The starting design was an 88-residue minibinder that laid its first and third helices against a mostly helical patch of large ribosomal subunit protein uL29c.

The target sequence: MTLPKILDVIQMDDSSLSEEIIAIKRQLFDLRLKRATRQDFKPHLFKHSKHRLAQLLTVEKSRAQSN

The starting binder: MSEAERLVNRAARRFIARVERERRREAEEGLEGSPEEQRAQLRRKIRRQRDIVRRQLRRLGGPEAAREAVERFDRRMRIYREFLDDLQ

Folding the sequences together gives this model.
Amino acid sequence: MTLPKILDVIQMDDSSLSEEIIAIKRQLFDLRLKRATRQDFKPHLFKHSKHRLAQLLTVEKSRAQSN
Amino acid sequence: MSEAERLVNRAARRFIARVERERRREAEEGLEGSPEEQRAQLRRKIRRQRDIVRRQLRRLGGPEAAREAVERFDRRMRIYREFLDDLQ
């Protein structure tokens, strides 16, 4: 699995950015639920998803300030 | 994983899936309430499902099993509510 680079996020339009943020939040929810039920759990996916979300939120905040 | 634990996990998963279907249908039909109304509705649905889980596990394993089941169910519902709040 390859971690997304910030450059890929900067190129997203606003609609795609919003959709991806929602998708990552849902992925994190699924992982939190799996951890709570002691199901097969992949810690690297948790770290990857948190990092991805941080990148997306940074760009979202930057665009909101530009308006 | 115990039978009781498996039952609670299944009940929570089924409940979340049902709530998600209902919310999609309401959104598609233009019947969504305000965020506050949606949260209140969710709390009522959680309470009802919680009581069902409590009764089921009480029959299976008595008062201690019921108490443990409610704790597990509530933890899963907290994770779900936090997720939904985060989306807003």

Helix 3 supplied most of the interface. Its I79, Y80 and F83 gathered around the target's F29, while its E82 and D86 formed salt bridges with the target's R32 and K25, respectively. From helix 1, E20 paired with the target's R26, and N9 rested against the target's T37. All structures and binding effects described here were computed, not measured.

The first design carried R13M, replacing a helix 1 arginine that had no consistent contact with the target. This form was predicted to grip about as tightly as the original. The methionine settled against the target's L33, as did the binder's I16, but the extra hydrophobic contact apparently counted for little, and the mutation was not kept.

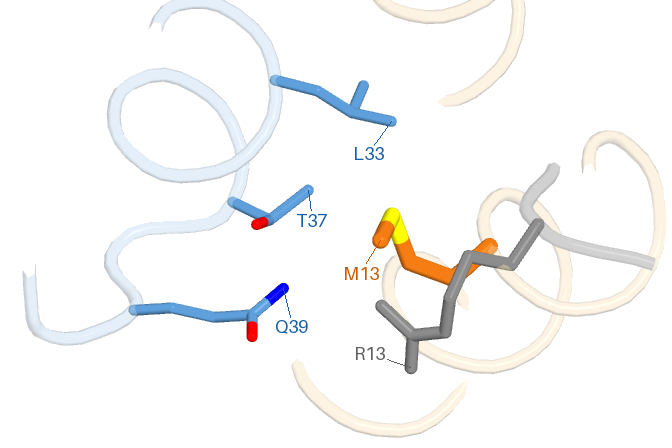
R13M beside the target's L33, T37 and Q39, with the old side chain in gray, the new one in orange and target residues in blue. Dashes in these pictures mark polar contacts in a single prediction; the description keeps to bonds found in a majority of the models.

E20Q changed the helix 1 glutamate that formed a salt bridge with the target's R26. It made predicted binding much weaker, and the binder could no longer be placed reliably on the target. Glutamine is nearly the same size as glutamate but neutral, which suggests that the negative charge was what mattered opposite the arginine.

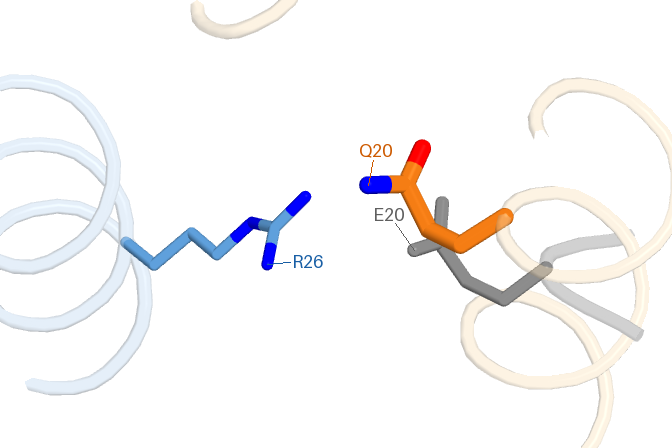
E20Q and the target's R26.

On helix 3, I79A shortened an isoleucine that lay against the target's F29 and R32. The result was a large loss of predicted affinity, with no convincing bound arrangement. Alanine's lone methyl group probably could not cover the phenylalanine ring and the arginine's hydrocarbon stem as isoleucine had.

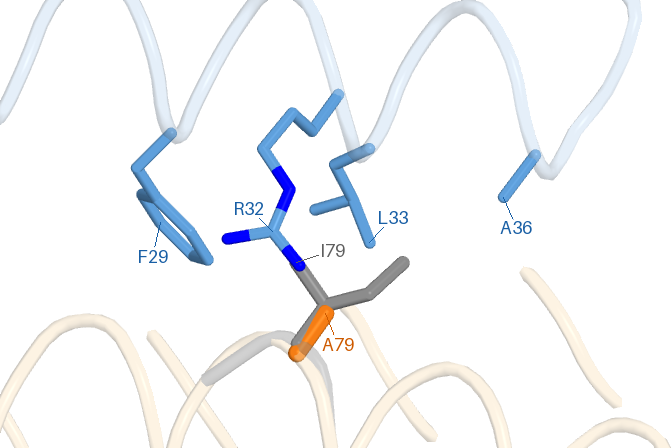
I79A overlaid on the earlier design's pose, with the target's F29, R32, L33 and A36.

P35S swapped a proline in helix 2 that had no lasting contact with the target. Once it was in the sequence, computed affinity was far lower and the binder's position became uncertain. The contacts do not explain this. Proline restricts the backbone, so it may have helped hold the binder's own shape.

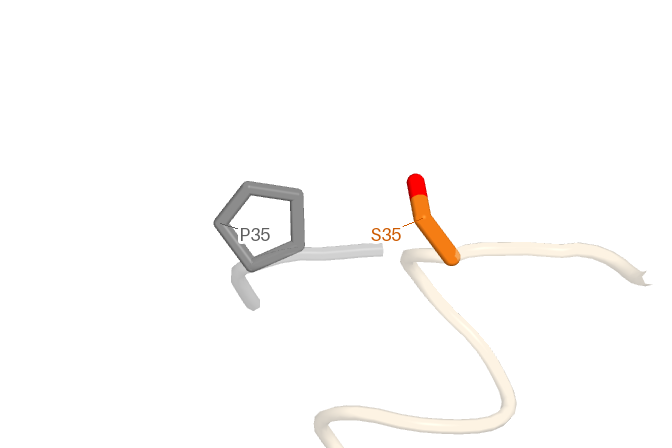
P35S overlaid on the earlier design's pose, with no target residue close enough to draw.

F83V put valine in place of the helix 3 phenylalanine that nestled among the target's K25, R26 and F29. Predicted affinity fell sharply relative to the starting design, still the best so far, and no dependable complex emerged. Valine is likely too short to span those residues, and its branching near the backbone is also less favorable in a helix.

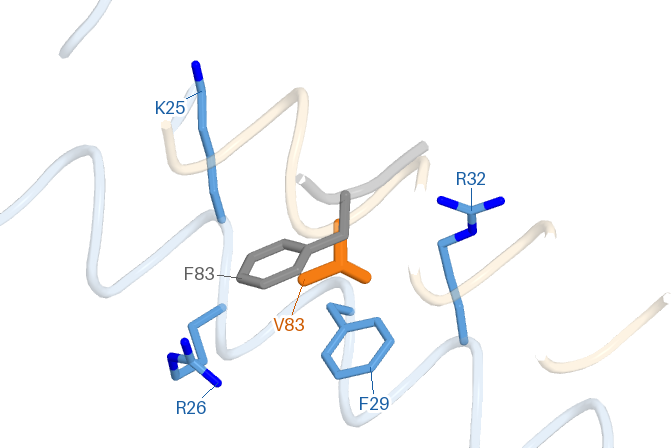
F83V superimposed on the earlier design's pose, with the target's K25, R26, F29 and R32.

At the same position, F83Y added a hydroxyl to the ring lying against the target's K25, R26 and F29. The F83Y form was predicted to hold the target more tightly, and it became the best design so far. Tyrosine preserved the ring's packing and added a hydrogen bond to the target's R26. Elsewhere, the binder's R76 picked up contact with the target's T37, while the binder's L87 lost touch with the target's I22. The likely advantage was that tyrosine could serve both sides of a mixed site, offering a ring to the nonpolar surfaces and a hydroxyl to the arginine.

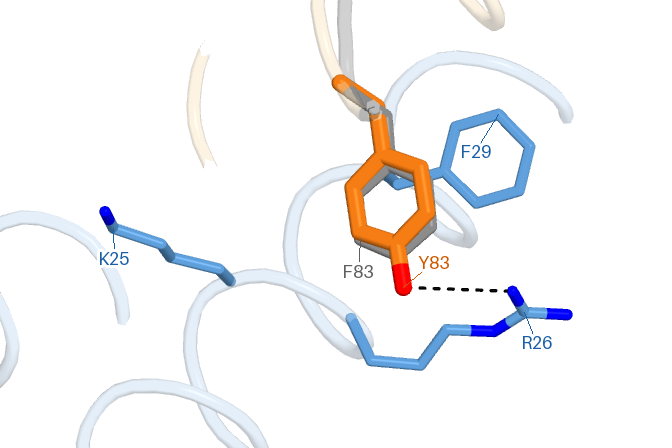
F83Y among the target's K25, R26 and F29.

With F83Y carried forward, E71R reversed the charge of a helix 3 residue that did not regularly meet the target. It made no real difference to modelled binding and was left behind. The arginine also stayed out of the interface, presumably why so drastic a chemical change was tolerated.

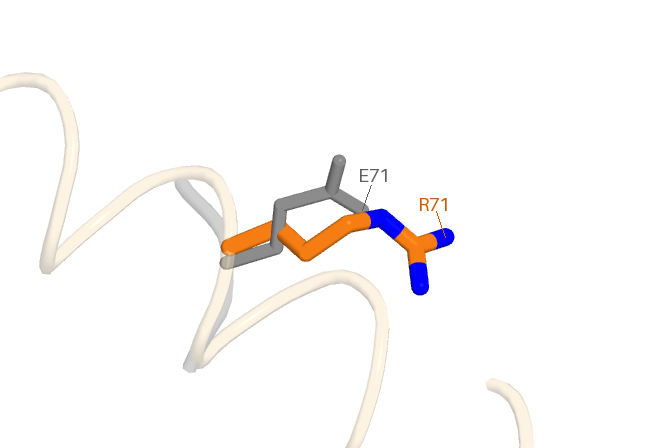
E71R, with no target residue near enough to show.

I16L exchanged a helix 1 isoleucine, which touched the target's F29 in the best design so far, for its isomer. This brought a large predicted loss of affinity, leaving no trustworthy picture of the complex. Since both side chains are hydrophobic and equal in size, shape is the likely cause. Moving the branch point may have disturbed the fit against the target or between the binder's own helices.

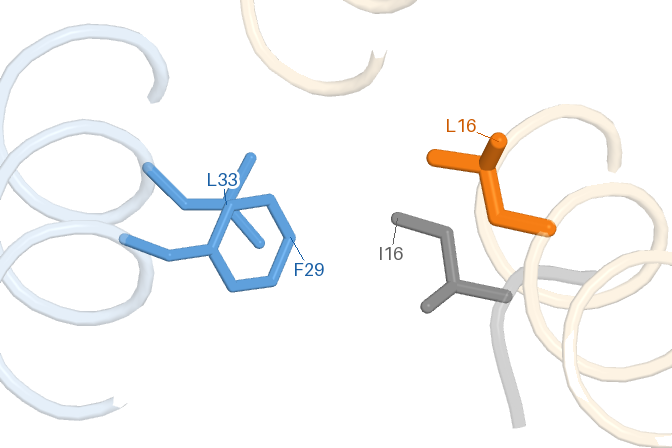
I16L near the target's F29 and L33.

R76I replaced a helix 3 arginine that leaned on the target's L33 and T37 and hydrogen-bonded to the backbone of its A36. With isoleucine there, predicted affinity was higher, making R76I/F83Y the best design so far. Of the old contacts, I76 retained only the one with T37. However, the binder's R72 took over the hydrogen bond to A36, and the binder's R13 came to rest against the target's Q39. A compact nonpolar side chain may suit the threonine's methyl group better than a long, flexible cation does, though the neighbors' new contacts could also have contributed.

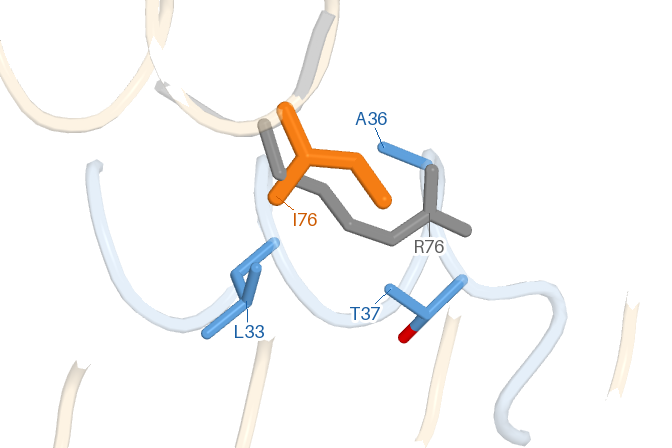
R76I facing the target's L33, A36 and T37.

On that background, Y80F removed the hydroxyl from a helix 3 tyrosine that sat against the target's F29. Computed affinity roughly matched that of the best design so far, so tyrosine stayed. Phenylalanine made the same contact, suggesting that the ring did the work here and the hydroxyl added little.

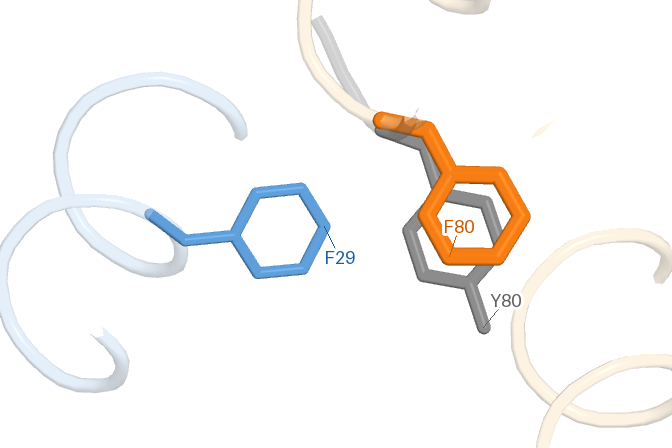
Y80F next to the target's F29.

N9E altered the helix 1 asparagine that both touched the target's T37 and hydrogen-bonded to its backbone. This version was expected to grip less tightly and was dropped. Glutamate still touched T37 and even formed a salt bridge with the target's R38, but the backbone hydrogen bond disappeared. So did the bond from the binder's R72 to the target's A36, and the contact between the binder's M1 and the target's R38. Asparagine's amide can donate a hydrogen bond, which a charged glutamate side chain cannot, and the new ion pair apparently did not repay those losses.

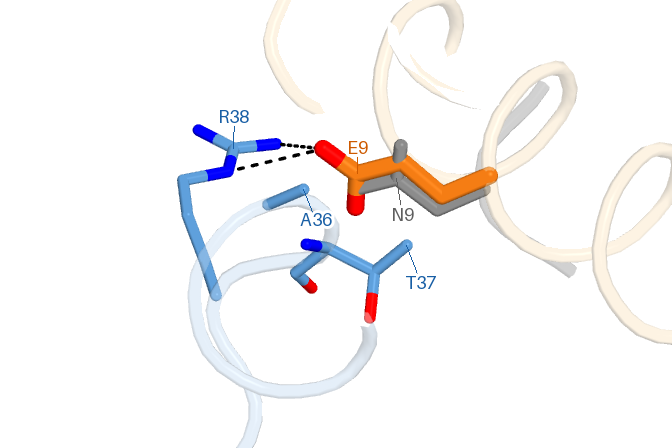
N9E alongside the target's A36, T37 and R38.

At the binder's N-terminus, M1E replaced a loop methionine that lay against the target's R38. It left predicted binding essentially unchanged and was not adopted. Glutamate touched R38 without forming a salt bridge, and the binder's R13 gained a hydrogen bond to the backbone of the target's T37. A chain end may be too mobile to profit from an opposite charge nearby.

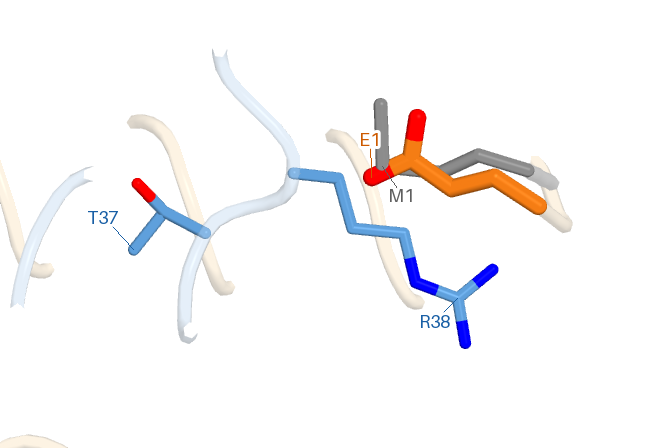
M1E with the target's T37 and R38.

M1V put a small, branched side chain in place of that same methionine beside the target's R38. The prediction was about level on affinity, and methionine remained. Valine kept the contact with R38, and the binder's E5 also moved against that arginine. With three quite different residues performing alike, position 1 seemed to have little preference.

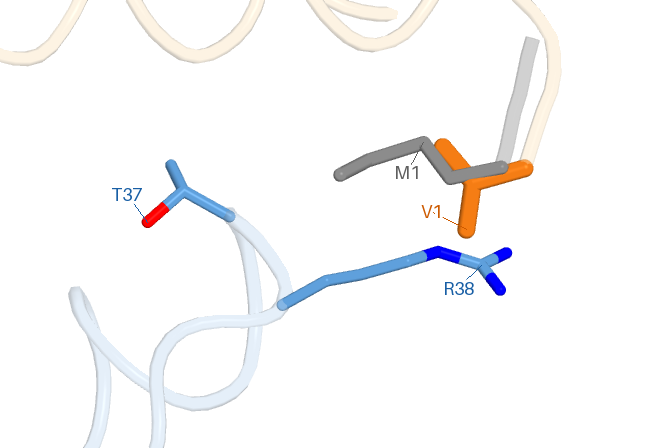
M1V with the target's T37 and R38.

R13Y returned to the helix 1 arginine, which by now hydrogen-bonded to the target's T37 and touched its Q39. Once tyrosine was in place, modelled affinity rose, and R13Y/R76I/F83Y became the best design so far. Y13 lay across the target's L33 and T37 and hydrogen-bonded to its Q39. The binder's I79 also reached L33, while the binder's I16 lost contact with the target's F29 and L33.

Methionine at position 13 had touched L33 too, without a predicted benefit. Tyrosine may have done more because it combined a broad, rigid packing surface with a polar tip that reached the target's loop. The two were tried in different backgrounds, however, so the comparison is imperfect.

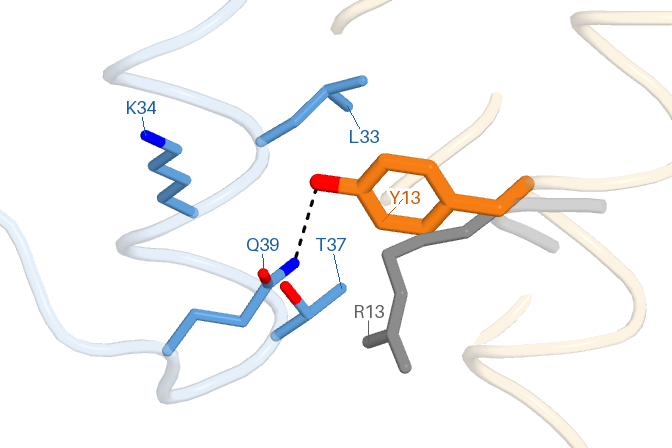
R13Y among the target's L33, K34, T37 and Q39.

Q41R introduced a positive charge on helix 2, at a glutamine with no stable target contact. Predicted affinity stayed close to that of the best design so far, and the mutation was set aside. The arginine found no partner on the target either, consistent with this helix lying outside the binding face.

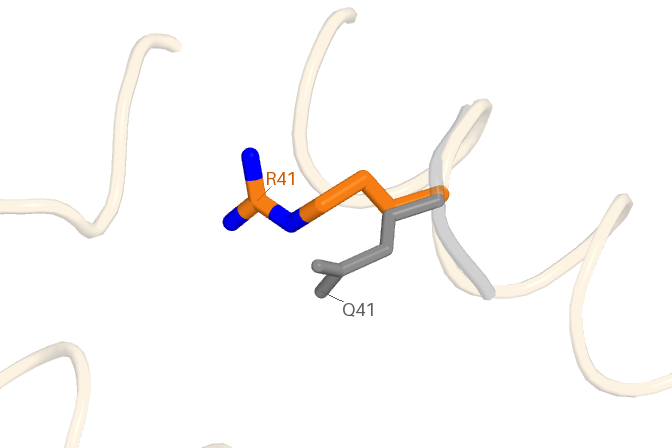
Q41R, with no target residue within drawing range.

I79Q placed a polar amide where the helix 3 isoleucine now met the target's F29, R32 and L33. The I79Q binder was predicted to hold on far more weakly, and it had no well-defined docking position. Glutamine has much more bulk than alanine, yet both fared badly here. Together they suggest that the site needs a side chain that is both substantial and hydrophobic.

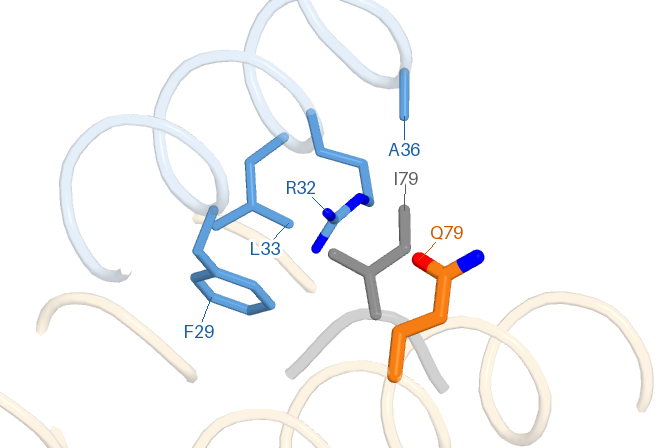
I79Q with the target's F29, R32, L33 and A36.

Y83D substituted aspartate for the helix 3 tyrosine that fitted against the target's K25, R26 and F29 and hydrogen-bonded to R26. It weakened computed binding greatly, and the bound geometry could not be established. An acid might seem a natural partner for lysine and arginine, but aspartate is short and offers F29 almost no nonpolar surface. As with valine, losing the aromatic ring was probably the main cost.

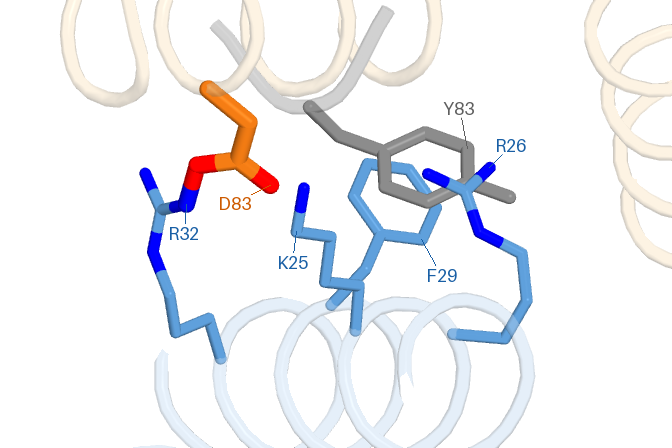
Y83D with the target's K25, R26, F29 and R32.

R72Y changed a helix 3 arginine that hydrogen-bonded to the backbone of the target's A36 while sitting near the target's likewise positive R38. Predicted affinity came out about even, so arginine was retained. Tyrosine only grazed the target's A36 and T37, and contact with the target's L33 passed from the binder's I79 to its I16. Relief from charge repulsion may have roughly offset the lost hydrogen bond.

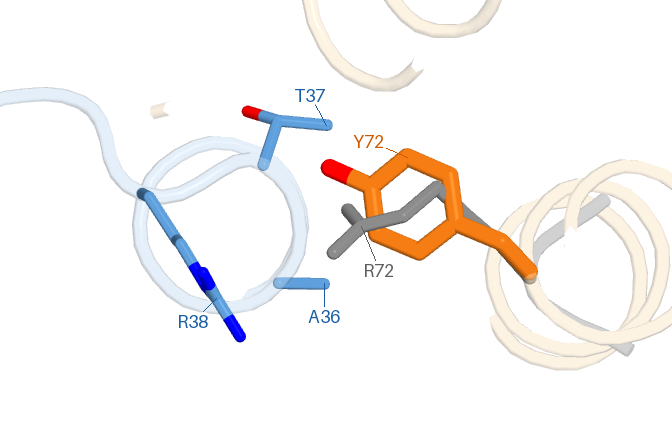
R72Y near the target's A36, T37 and R38.

Y80F was then tried with R13Y present, again trimming the hydroxyl from the helix 3 ring that touched the target's F29. With it in the sequence, expected affinity was about the same, and it was not carried forward. Phenylalanine held the contact with F29, and the binder's I16 regained the target's F29 and L33. The hydroxyl at position 80 thus appeared dispensable in both backgrounds.

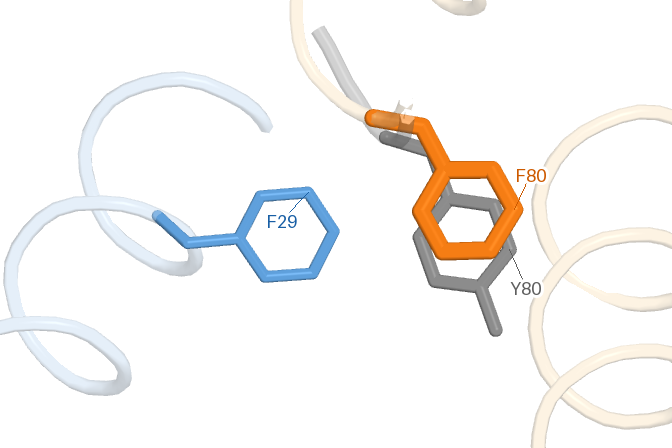
Y80F beside the target's F29.

The best design overall was R13Y/R76I/F83Y. It was predicted to bind far better than the starting design, and its interface was modelled with confidence.

Its sequence: MSEAERLVNRAAYRFIARVERERRREAEEGLEGSPEEQRAQLRRKIRRQRDIVRRQLRRLGGPEAAREAVERFDRIMRIYREYLDDLQ

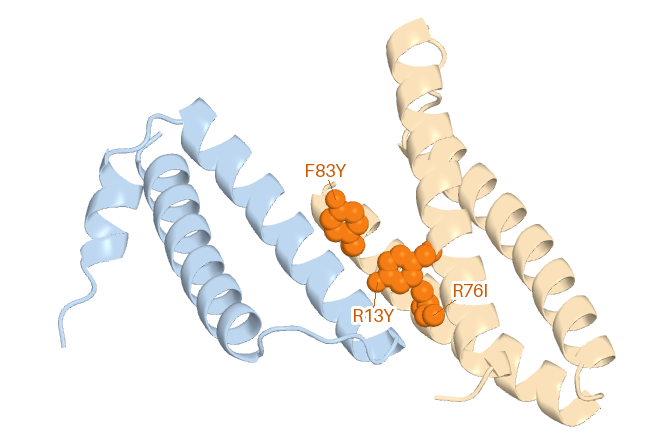
The whole final complex, with the target in pale blue, the binder in pale orange and the side chains of R13Y, R76I and F83Y as orange spheres.

For this target, the predictions favor a binder that surrounds the target's F29 and L33 with well-fitted nonpolar surface. That means a substantial hydrophobic residue such as isoleucine at binder position 79 and an aromatic ring at 83, preferably tyrosine, which can also hydrogen-bond to the target's R26. Either tyrosine or phenylalanine serves at 80. Toward the target's T37 and the loop beyond it, they favor isoleucine at binder position 76, tyrosine at 13, and an asparagine at 9 that can bond to the target's backbone.

Around that center, the favored design meets the target's positive charges with acids: binder E20 with target R26, and likewise E82 with R32, D86 with K25 and E5 with R38. Only E20 was tested among these, and removing its charge was very costly. The predictions argue against small or polar replacements at binder position 79, against giving up the ring at 83, and against trading the backbone hydrogen bond at 9 for a salt bridge. They also favor leaving the binder's I16 and P35 alone, even though neither is a steady part of the final interface, while positions 1, 41, 71 and 72 appear to allow some freedom.